A glutamate flanked by aromatic and aliphatic side chains marks the mostly helical binding site on LuxU, a bacterial phosphorelay protein. The binder is a nanobody, numbered sequentially along its chain. All structures and binding changes here are a model's predictions, not measurements.

Target: MDLLNKNKIDTLASEIGQENVPVLLGIFLSELASYEETLRGQEHGDSEYLKEVSHALKSSAASFGADKLCAKAIEIDSMVKLGLDMDVVAEHDDLQRLLKETRERYERLQPSSEA

Starting nanobody: EVQLVESGGGVVQPGGSLRLSCAASGFTFSRYMMYWYRQAAGIERELIASISSNGIANYVDSVKGRFTISRDNSENTMYLQMNSLRAEDTGLYYCAKQPRALGFNIFGLGGEGLVWGQGTLVTVSS

Modelled complex:
């Protein structure tokens, strides 16, 4: 299962146009960074934000081919919807780690300042 | 009731500057990603800039380096500083809000599902 699934990115580009990918990627990265910052500032026992972020990530992560992040978001969202017990501390830590890893991987796709 | 009210549009010569404002009410502004769109006559609205809840800005290529999006969460206001204006920047400028505080709908950035202001007109003419 991939941090970045190139086939899904290629499919997205064909659906929205290659010229639109950079701005949408920037918005996706901004979303991930915002979630990382908020999770870092919260105590690990606070499950409410974890639930909201997991629900929000399912579609954007799927569209951008962030398969690992998408799978984790689906797992947490499913546990919430089914009323299952979860280890909130462990899930919070896992999501924080995956958010950071995914953002760093996708940042490599951005056009950077000239070197 | 959610309200977005744009202001600051006007007539300006090429090379000039304008600062647009978007006053927001009826929701927790600080939690939402916000957008600026523009619409020229006969064309669909186009995204030009976005700003995340914590202030991270993104721009389309046609405005990079000339426009600056910003927000003041304590004043529930988003801004667009427009410098080096060109005739092609003429249009109706809208601020827009996502329907939900979290999440990003890639396919909704064409305008579907967003909450809109009424727009402010910018005319760049010599």
């Amino acid at each position: 299962m991939d941090l970045l699934n190139k086939n899904k990115i290629d499919t997205l580009a064909s659906e929205i146009g290659q010229e639109n990918v950079p701005v949408l990627l920037g918005i996706f990265l901004s979303e991930l960074a915002s979630y990382e910052e908020t999770l870092r500032g919260q105590e690990h026992g606070d499950s409410e934000y974890l639930k909201e972020v997991s629900h929000a990530l399912k579609s954007s992560a799927a569209s951008f081919g962030a398969d690992k992040l998408c799978a984790k978001a689906i797992e947490i969202d499913s546990m919430v919807k089914l009323g299952l017990d979860m280890d909130v501390v462990a899930e919070h830590d896992d999501l924080q780690r995956l958010l950071k890893e995914t953002r760093e991987r996708y940042e490599r796709l951005q056009p950077s300042s000239e070197a | 009731e959610v309200q977005l009210v744009e202001s600051g549009g006007g007539v300006v010569q090429p090379g000039g500057s304008l600062r647009l404002s978007c006053a927001a009410s009826g929701f927790t502004f600080s939690r939402y990603m916000m957008y600026w769109y523009r619409q020229a006559a006969g064309i669909e609205r186009e995204l030009i800039a976005s700003i995340s809840s914590n202030g991270i800005a993104n721009y389309v290529d046609s405005v990079k380096g000339r426009f600056t999006i910003s927000r003041d969460n304590s004043e529930n206001t988003m801004y667009l500083q427009m410098n080096s204006l060109r005739a092609e920047d003429t249009g109706l400028y809208y601020c827009a809000k996502q329907p939900r505080a979290l999440g990003f709908n890639i396919f909704g950035l064409g305008g579907e599902g967003l909450v809109w202001g009424q727009g402010t007109l910018v005319t760049v003419s010599s």

Each variant is made from, and compared with, the parent sequence, meaning the best design so far.

G108→V changes a CDR3 glycine that has no steady contact with the target. Relative to the parent sequence, it strengthens the predicted association and is kept. The valine only grazes target L24 and I27, but binder I106 trades target F64 for L24, and binder L109 gains target I16 and N20. The benefit may come from the loop settling differently.

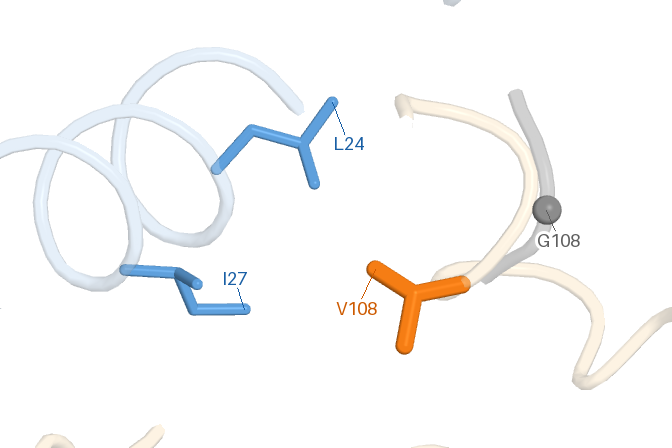
G108→V beside target L24 and I27, with the old side chain gray, the new one orange and target residues blue. Each close-up shows one of several predicted models, with close polar atoms joined by dashes; some don't hold up in repeat predictions, and the text doesn't count them.

G103→L replaces a CDR3 glycine whose backbone hydrogen-bonds to target Y35. Predicted binding worsens, so glycine stays. The leucine reaches target S59, but the hydrogen bond disappears and binder L102 loses target Y35, E52 and V53. Fitting a side chain here seems to displace the neighboring residue.

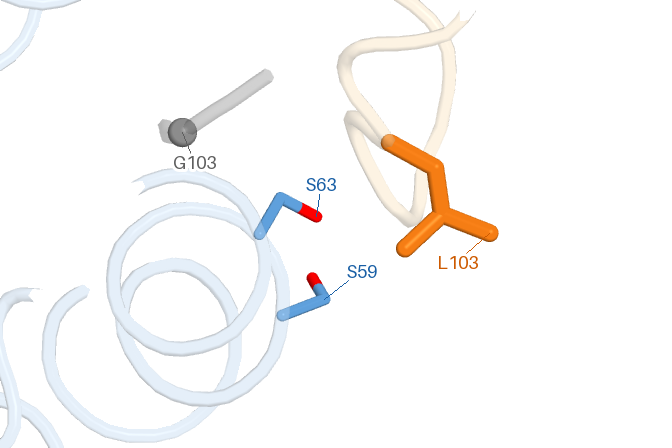
G103→L with target S59 and S63, the old binder overlaid on the new pose.

L109→P alters a CDR3 leucine lying against target I16, N20 and L24. According to the prediction, this variant binds better, and it becomes the parent sequence. Proline exchanges target I16 for V23, binder framework L47 gains target V23 and I27, and binder N54 hydrogen-bonds to target S34. The compact ring may hold the loop in a helpful shape.

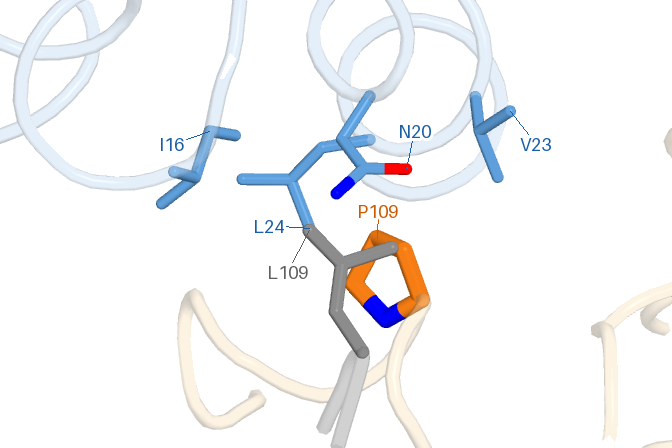
L109→P with target I16, N20, V23 and L24.

P109→F puts an aromatic ring where the proline meets target N20, V23 and L24. The model says this greatly weakens the interface, and proline is retained. Phenylalanine touches the same target residues plus I16, but the contacts just gained by binder L47 and N54 vanish. Its bulk probably changes how the rest of the nanobody sits.

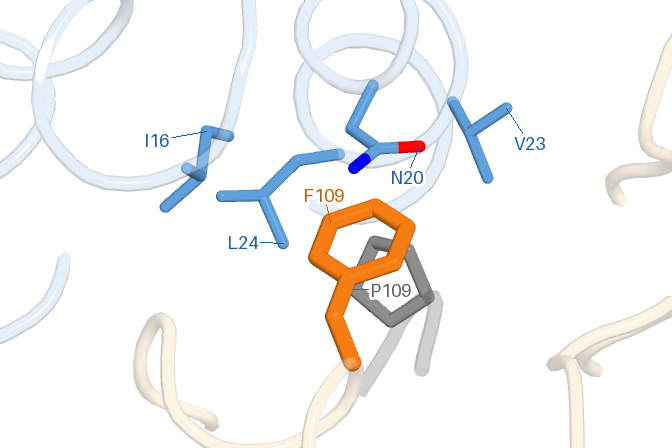
P109→F with target I16, N20, V23 and L24.

F104→W enlarges the CDR3 residue nestled among target L24, I27, F28, E31, S60 and F64. This mutation in the binder sharply weakens predicted binding and is dropped. Tryptophan keeps all those neighbors and adds a hydrogen bond to target E31, while binder L47 loses target V23. The contacts hardly explain so large a penalty, though crowding is possible.

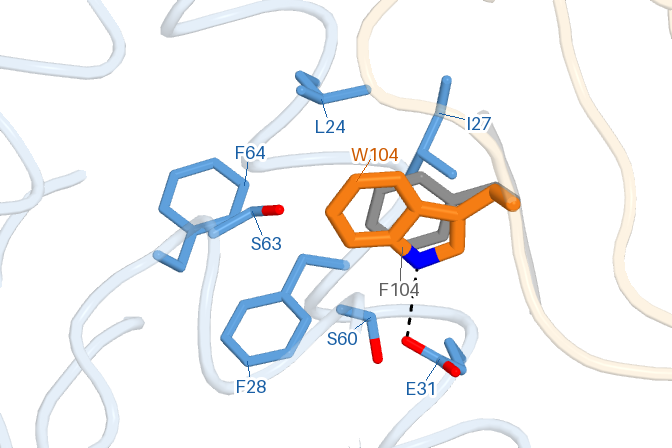
F104→W among target L24, I27, F28, E31, S60, S63 and F64.

G103→A adds just a methyl group to the CDR3 glycine bonded to target Y35. Compared with the parent sequence, the predicted association is far weaker, so the mutation is discarded. The model cannot place the variant reliably, suggesting that even a small side chain disturbs this part of the loop.

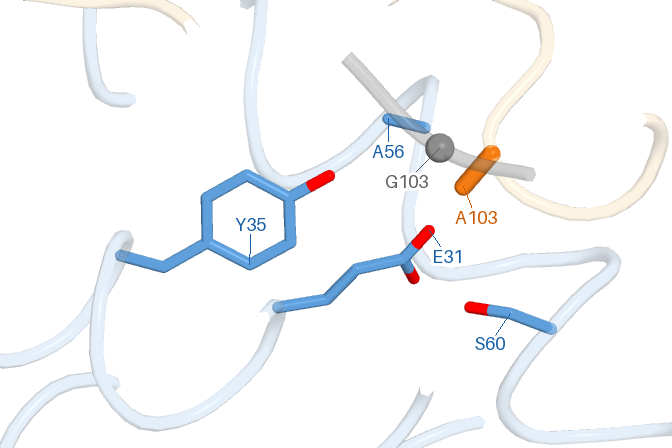
G103→A with target E31, Y35, A56 and S60.

M33→N/N58→Q/L102→Y spans all three loops. In CDR1, M33 touches target I27; in CDR2, N58 touches target G26; and in CDR3, L102 lies against target Y35, E52 and V53. Modelled binding worsens greatly, and none of the mutations is kept. No dependable pose emerges. Lost hydrophobic packing or the larger tyrosine could be responsible, but their effects cannot be separated.

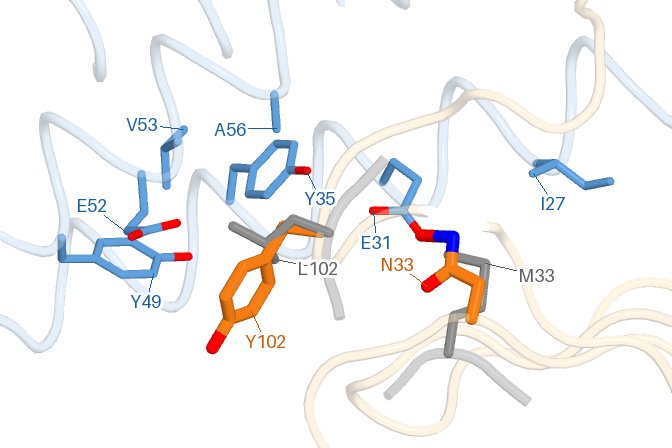
L102→Y and M33→N with target I27, E31, Y35, Y49, E52 and V53.

S52→G/I56→N/I106→L changes CDR2, where S52 brushes target S34 and I56 covers target S30, A33 and S34, and CDR3, where I106 meets target L12, I16 and L24. The variant is predicted to bind far worse than the parent sequence and is set aside. Its placement is uncertain, so contacts offer no explanation. A looser, more polar CDR2 is one possibility.

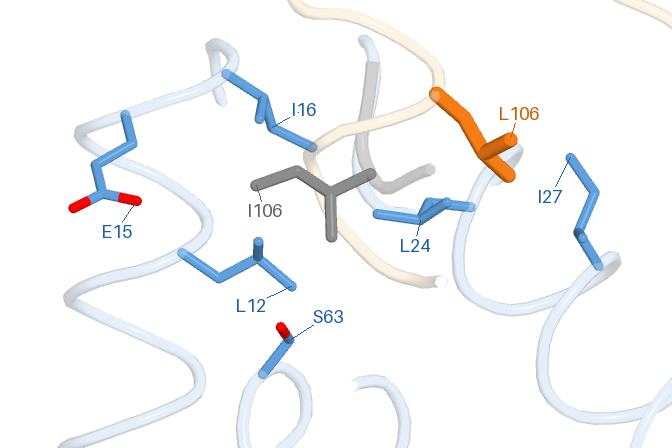
I106→L with target L12, E15, I16, L24, I27 and S63.

F104→I/I106→P/G110→Y lies wholly in CDR3. Binder F104 occupies the patch around target F28 and F64, binder I106 touches target L12, I16 and L24, and binder G110 has no steady partner. The model says the combination strengthens the interface, and all three mutations are carried forward.

The new isoleucine keeps target I27, F28, E31 and F64, while the proline rests on target S63. The tyrosine lies against target I16 and hydrogen-bonds to its backbone and to target N20. Binder N58 also gains a bond to the backbone of target G26. These additions may outweigh the packing given up, but no single mutation can be credited.

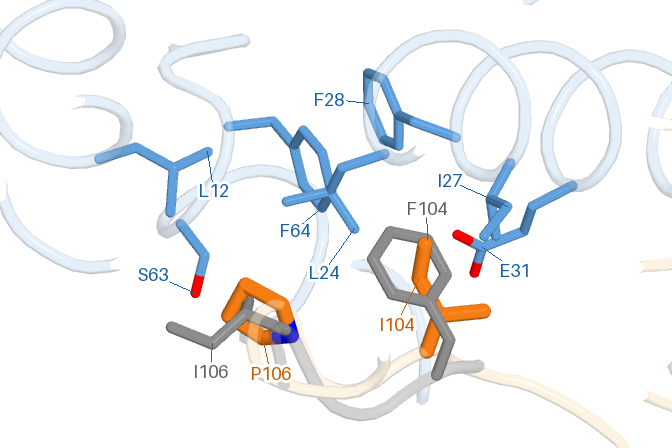
F104→I and I106→P with target L12, L24, I27, F28, E31, S63 and F64.

S53→L/L102→R/I104→R replaces a CDR2 serine that skims target S34, the CDR3 leucine against target Y35, Y49, E52 and V53, and the CDR3 isoleucine against target I27, F28, E31 and F64. This set of binder mutations severely weakens predicted binding and is not adopted. There is no reliable pose. Despite the nearby target glutamates, burying arginines in largely nonpolar patches is probably costly.

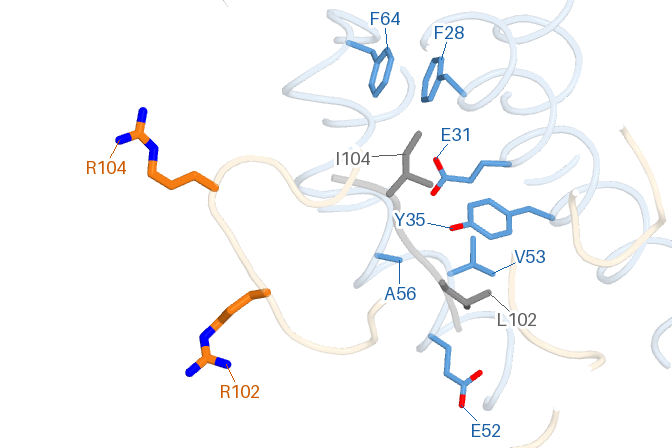
I104→R and L102→R overlaid on the earlier design's pose, with target F28, E31, Y35, E52, V53 and F64.

G103→V puts a branched side chain on the CDR3 glycine, whose backbone now bonds to both target E31 and Y35. Relative to the parent sequence, the computed association is much weaker, and glycine remains. Valine touches target A56 but loses those bonds, and new backbone bonds from its neighbors do not compensate. Since alanine, valine and leucine all do worse, the loop likely needs glycine's close approach or backbone freedom.

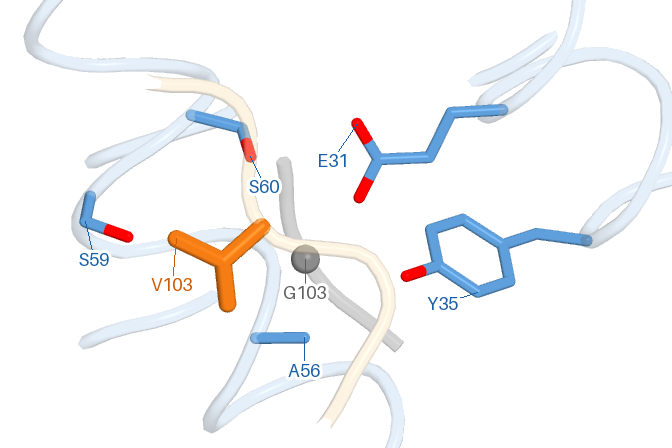
G103→V with target E31, Y35, A56, S59 and S60.

I104→K brings a positive charge to the CDR3 position touching target I27, F28, E31 and F64. Predicted binding falls steeply, so isoleucine stays. The model settles on no clear pose. Any pairing with target E31 apparently cannot repay the cost of stripping water from lysine in these hydrophobic surroundings.

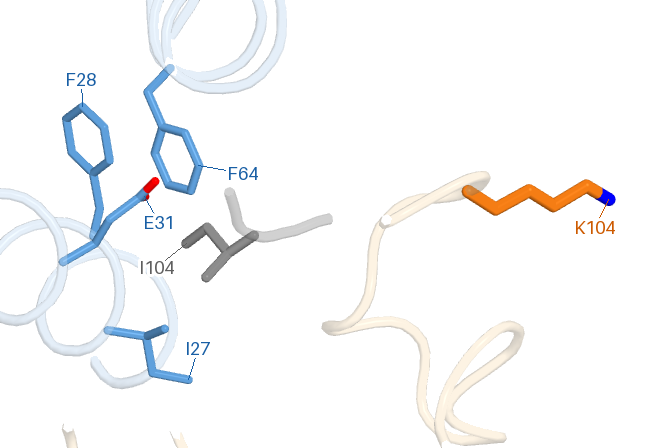
I104→K overlaid on the earlier design's pose, with target I27, F28, E31 and F64.

N54→S/N58→D/G103→A alters hydrogen-bonding residues: in CDR2, N54 bonds to target E37 and N58 to target G26 and S30, while in CDR3, G103 bonds to target E31 and Y35. According to the prediction, the variant binds far worse, and the parent sequence stands. No trustworthy pose is found. G103→A was very damaging alone in an earlier parent, so this says little about the CDR2 mutations.

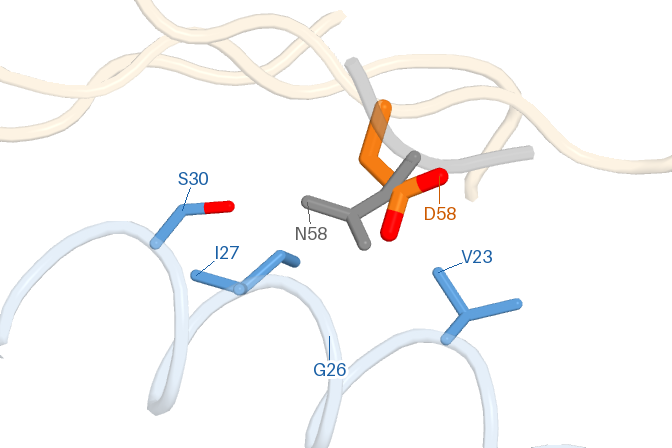
N58→D with target V23, G26, I27 and S30.

M33→H swaps the CDR1 methionine resting on target I27. The model says the interface weakens greatly, and methionine is kept. The variant cannot be positioned with confidence. A rigid, polar ring plausibly suits the target isoleucine less well than a flexible, nonpolar chain does.

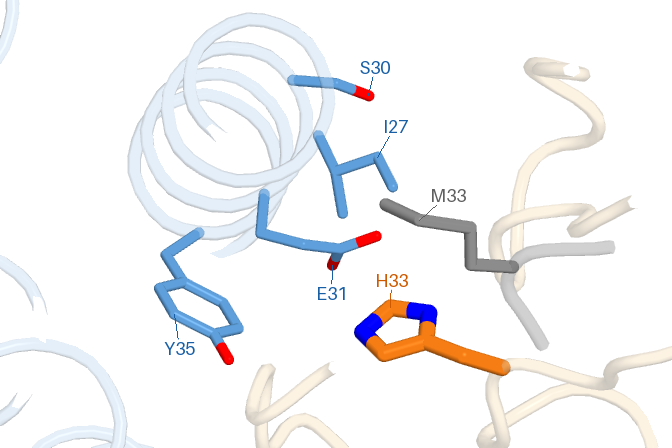
M33→H with target I27, S30, E31 and Y35.

Y110→R replaces the CDR3 tyrosine that covers target I16 and bonds to its backbone and to target N20. This binder mutation leaves predicted binding about as it is, and the parent sequence is unchanged. Arginine still lies against target I16 but lacks the hydrogen bonds, which suggests they are dispensable.

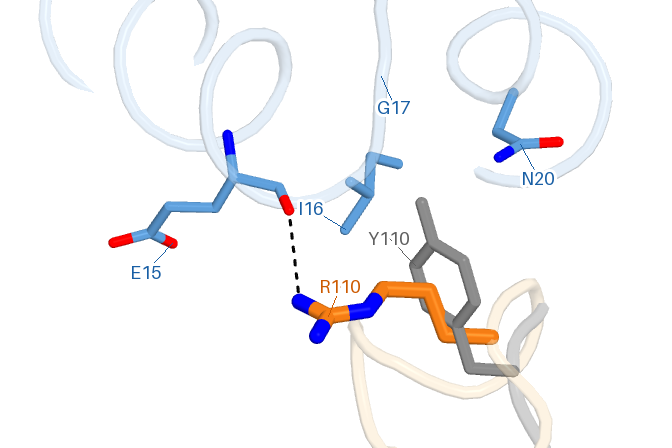
Y110→R with target E15, I16, G17 and N20.

The best design overall carries F104→I/I106→P/G108→V/L109→P/G110→Y. It is predicted to bind far better than the starting nanobody, with a confidently modelled interface.

Final nanobody: EVQLVESGGGVVQPGGSLRLSCAASGFTFSRYMMYWYRQAAGIERELIASISSNGIANYVDSVKGRFTISRDNSENTMYLQMNSLRAEDTGLYYCAKQPRALGINPFVPYGEGLVWGQGTLVTVSS

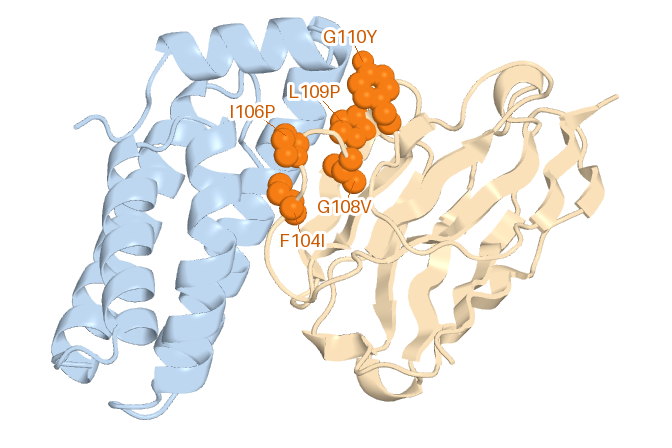
The final complex, with LuxU pale blue, the nanobody pale orange and side chains that differ from the start as orange spheres.

The predictions favor a binder that meets LuxU with a largely hydrophobic CDR3. Its center is L102 against target Y35, Y49, E52 and V53, then G103 with its backbone bonded to target E31 and Y35, then a nonpolar residue such as isoleucine at 104 against target I27, F28 and F64. Farther along the binder, they favor valine at 108 and proline at 109. Proline at 106 is supported only in combination, and either tyrosine or arginine at 110 can cover target I16.

Outside CDR3, the favored design keeps M33 on target I27, along with the hydrogen bonds of binder N54 and N58, although neither asparagine is tested alone. In the binder, the predictions argue against a side chain at 103, tryptophan or a positive charge at 104, phenylalanine at 109 and histidine at 33.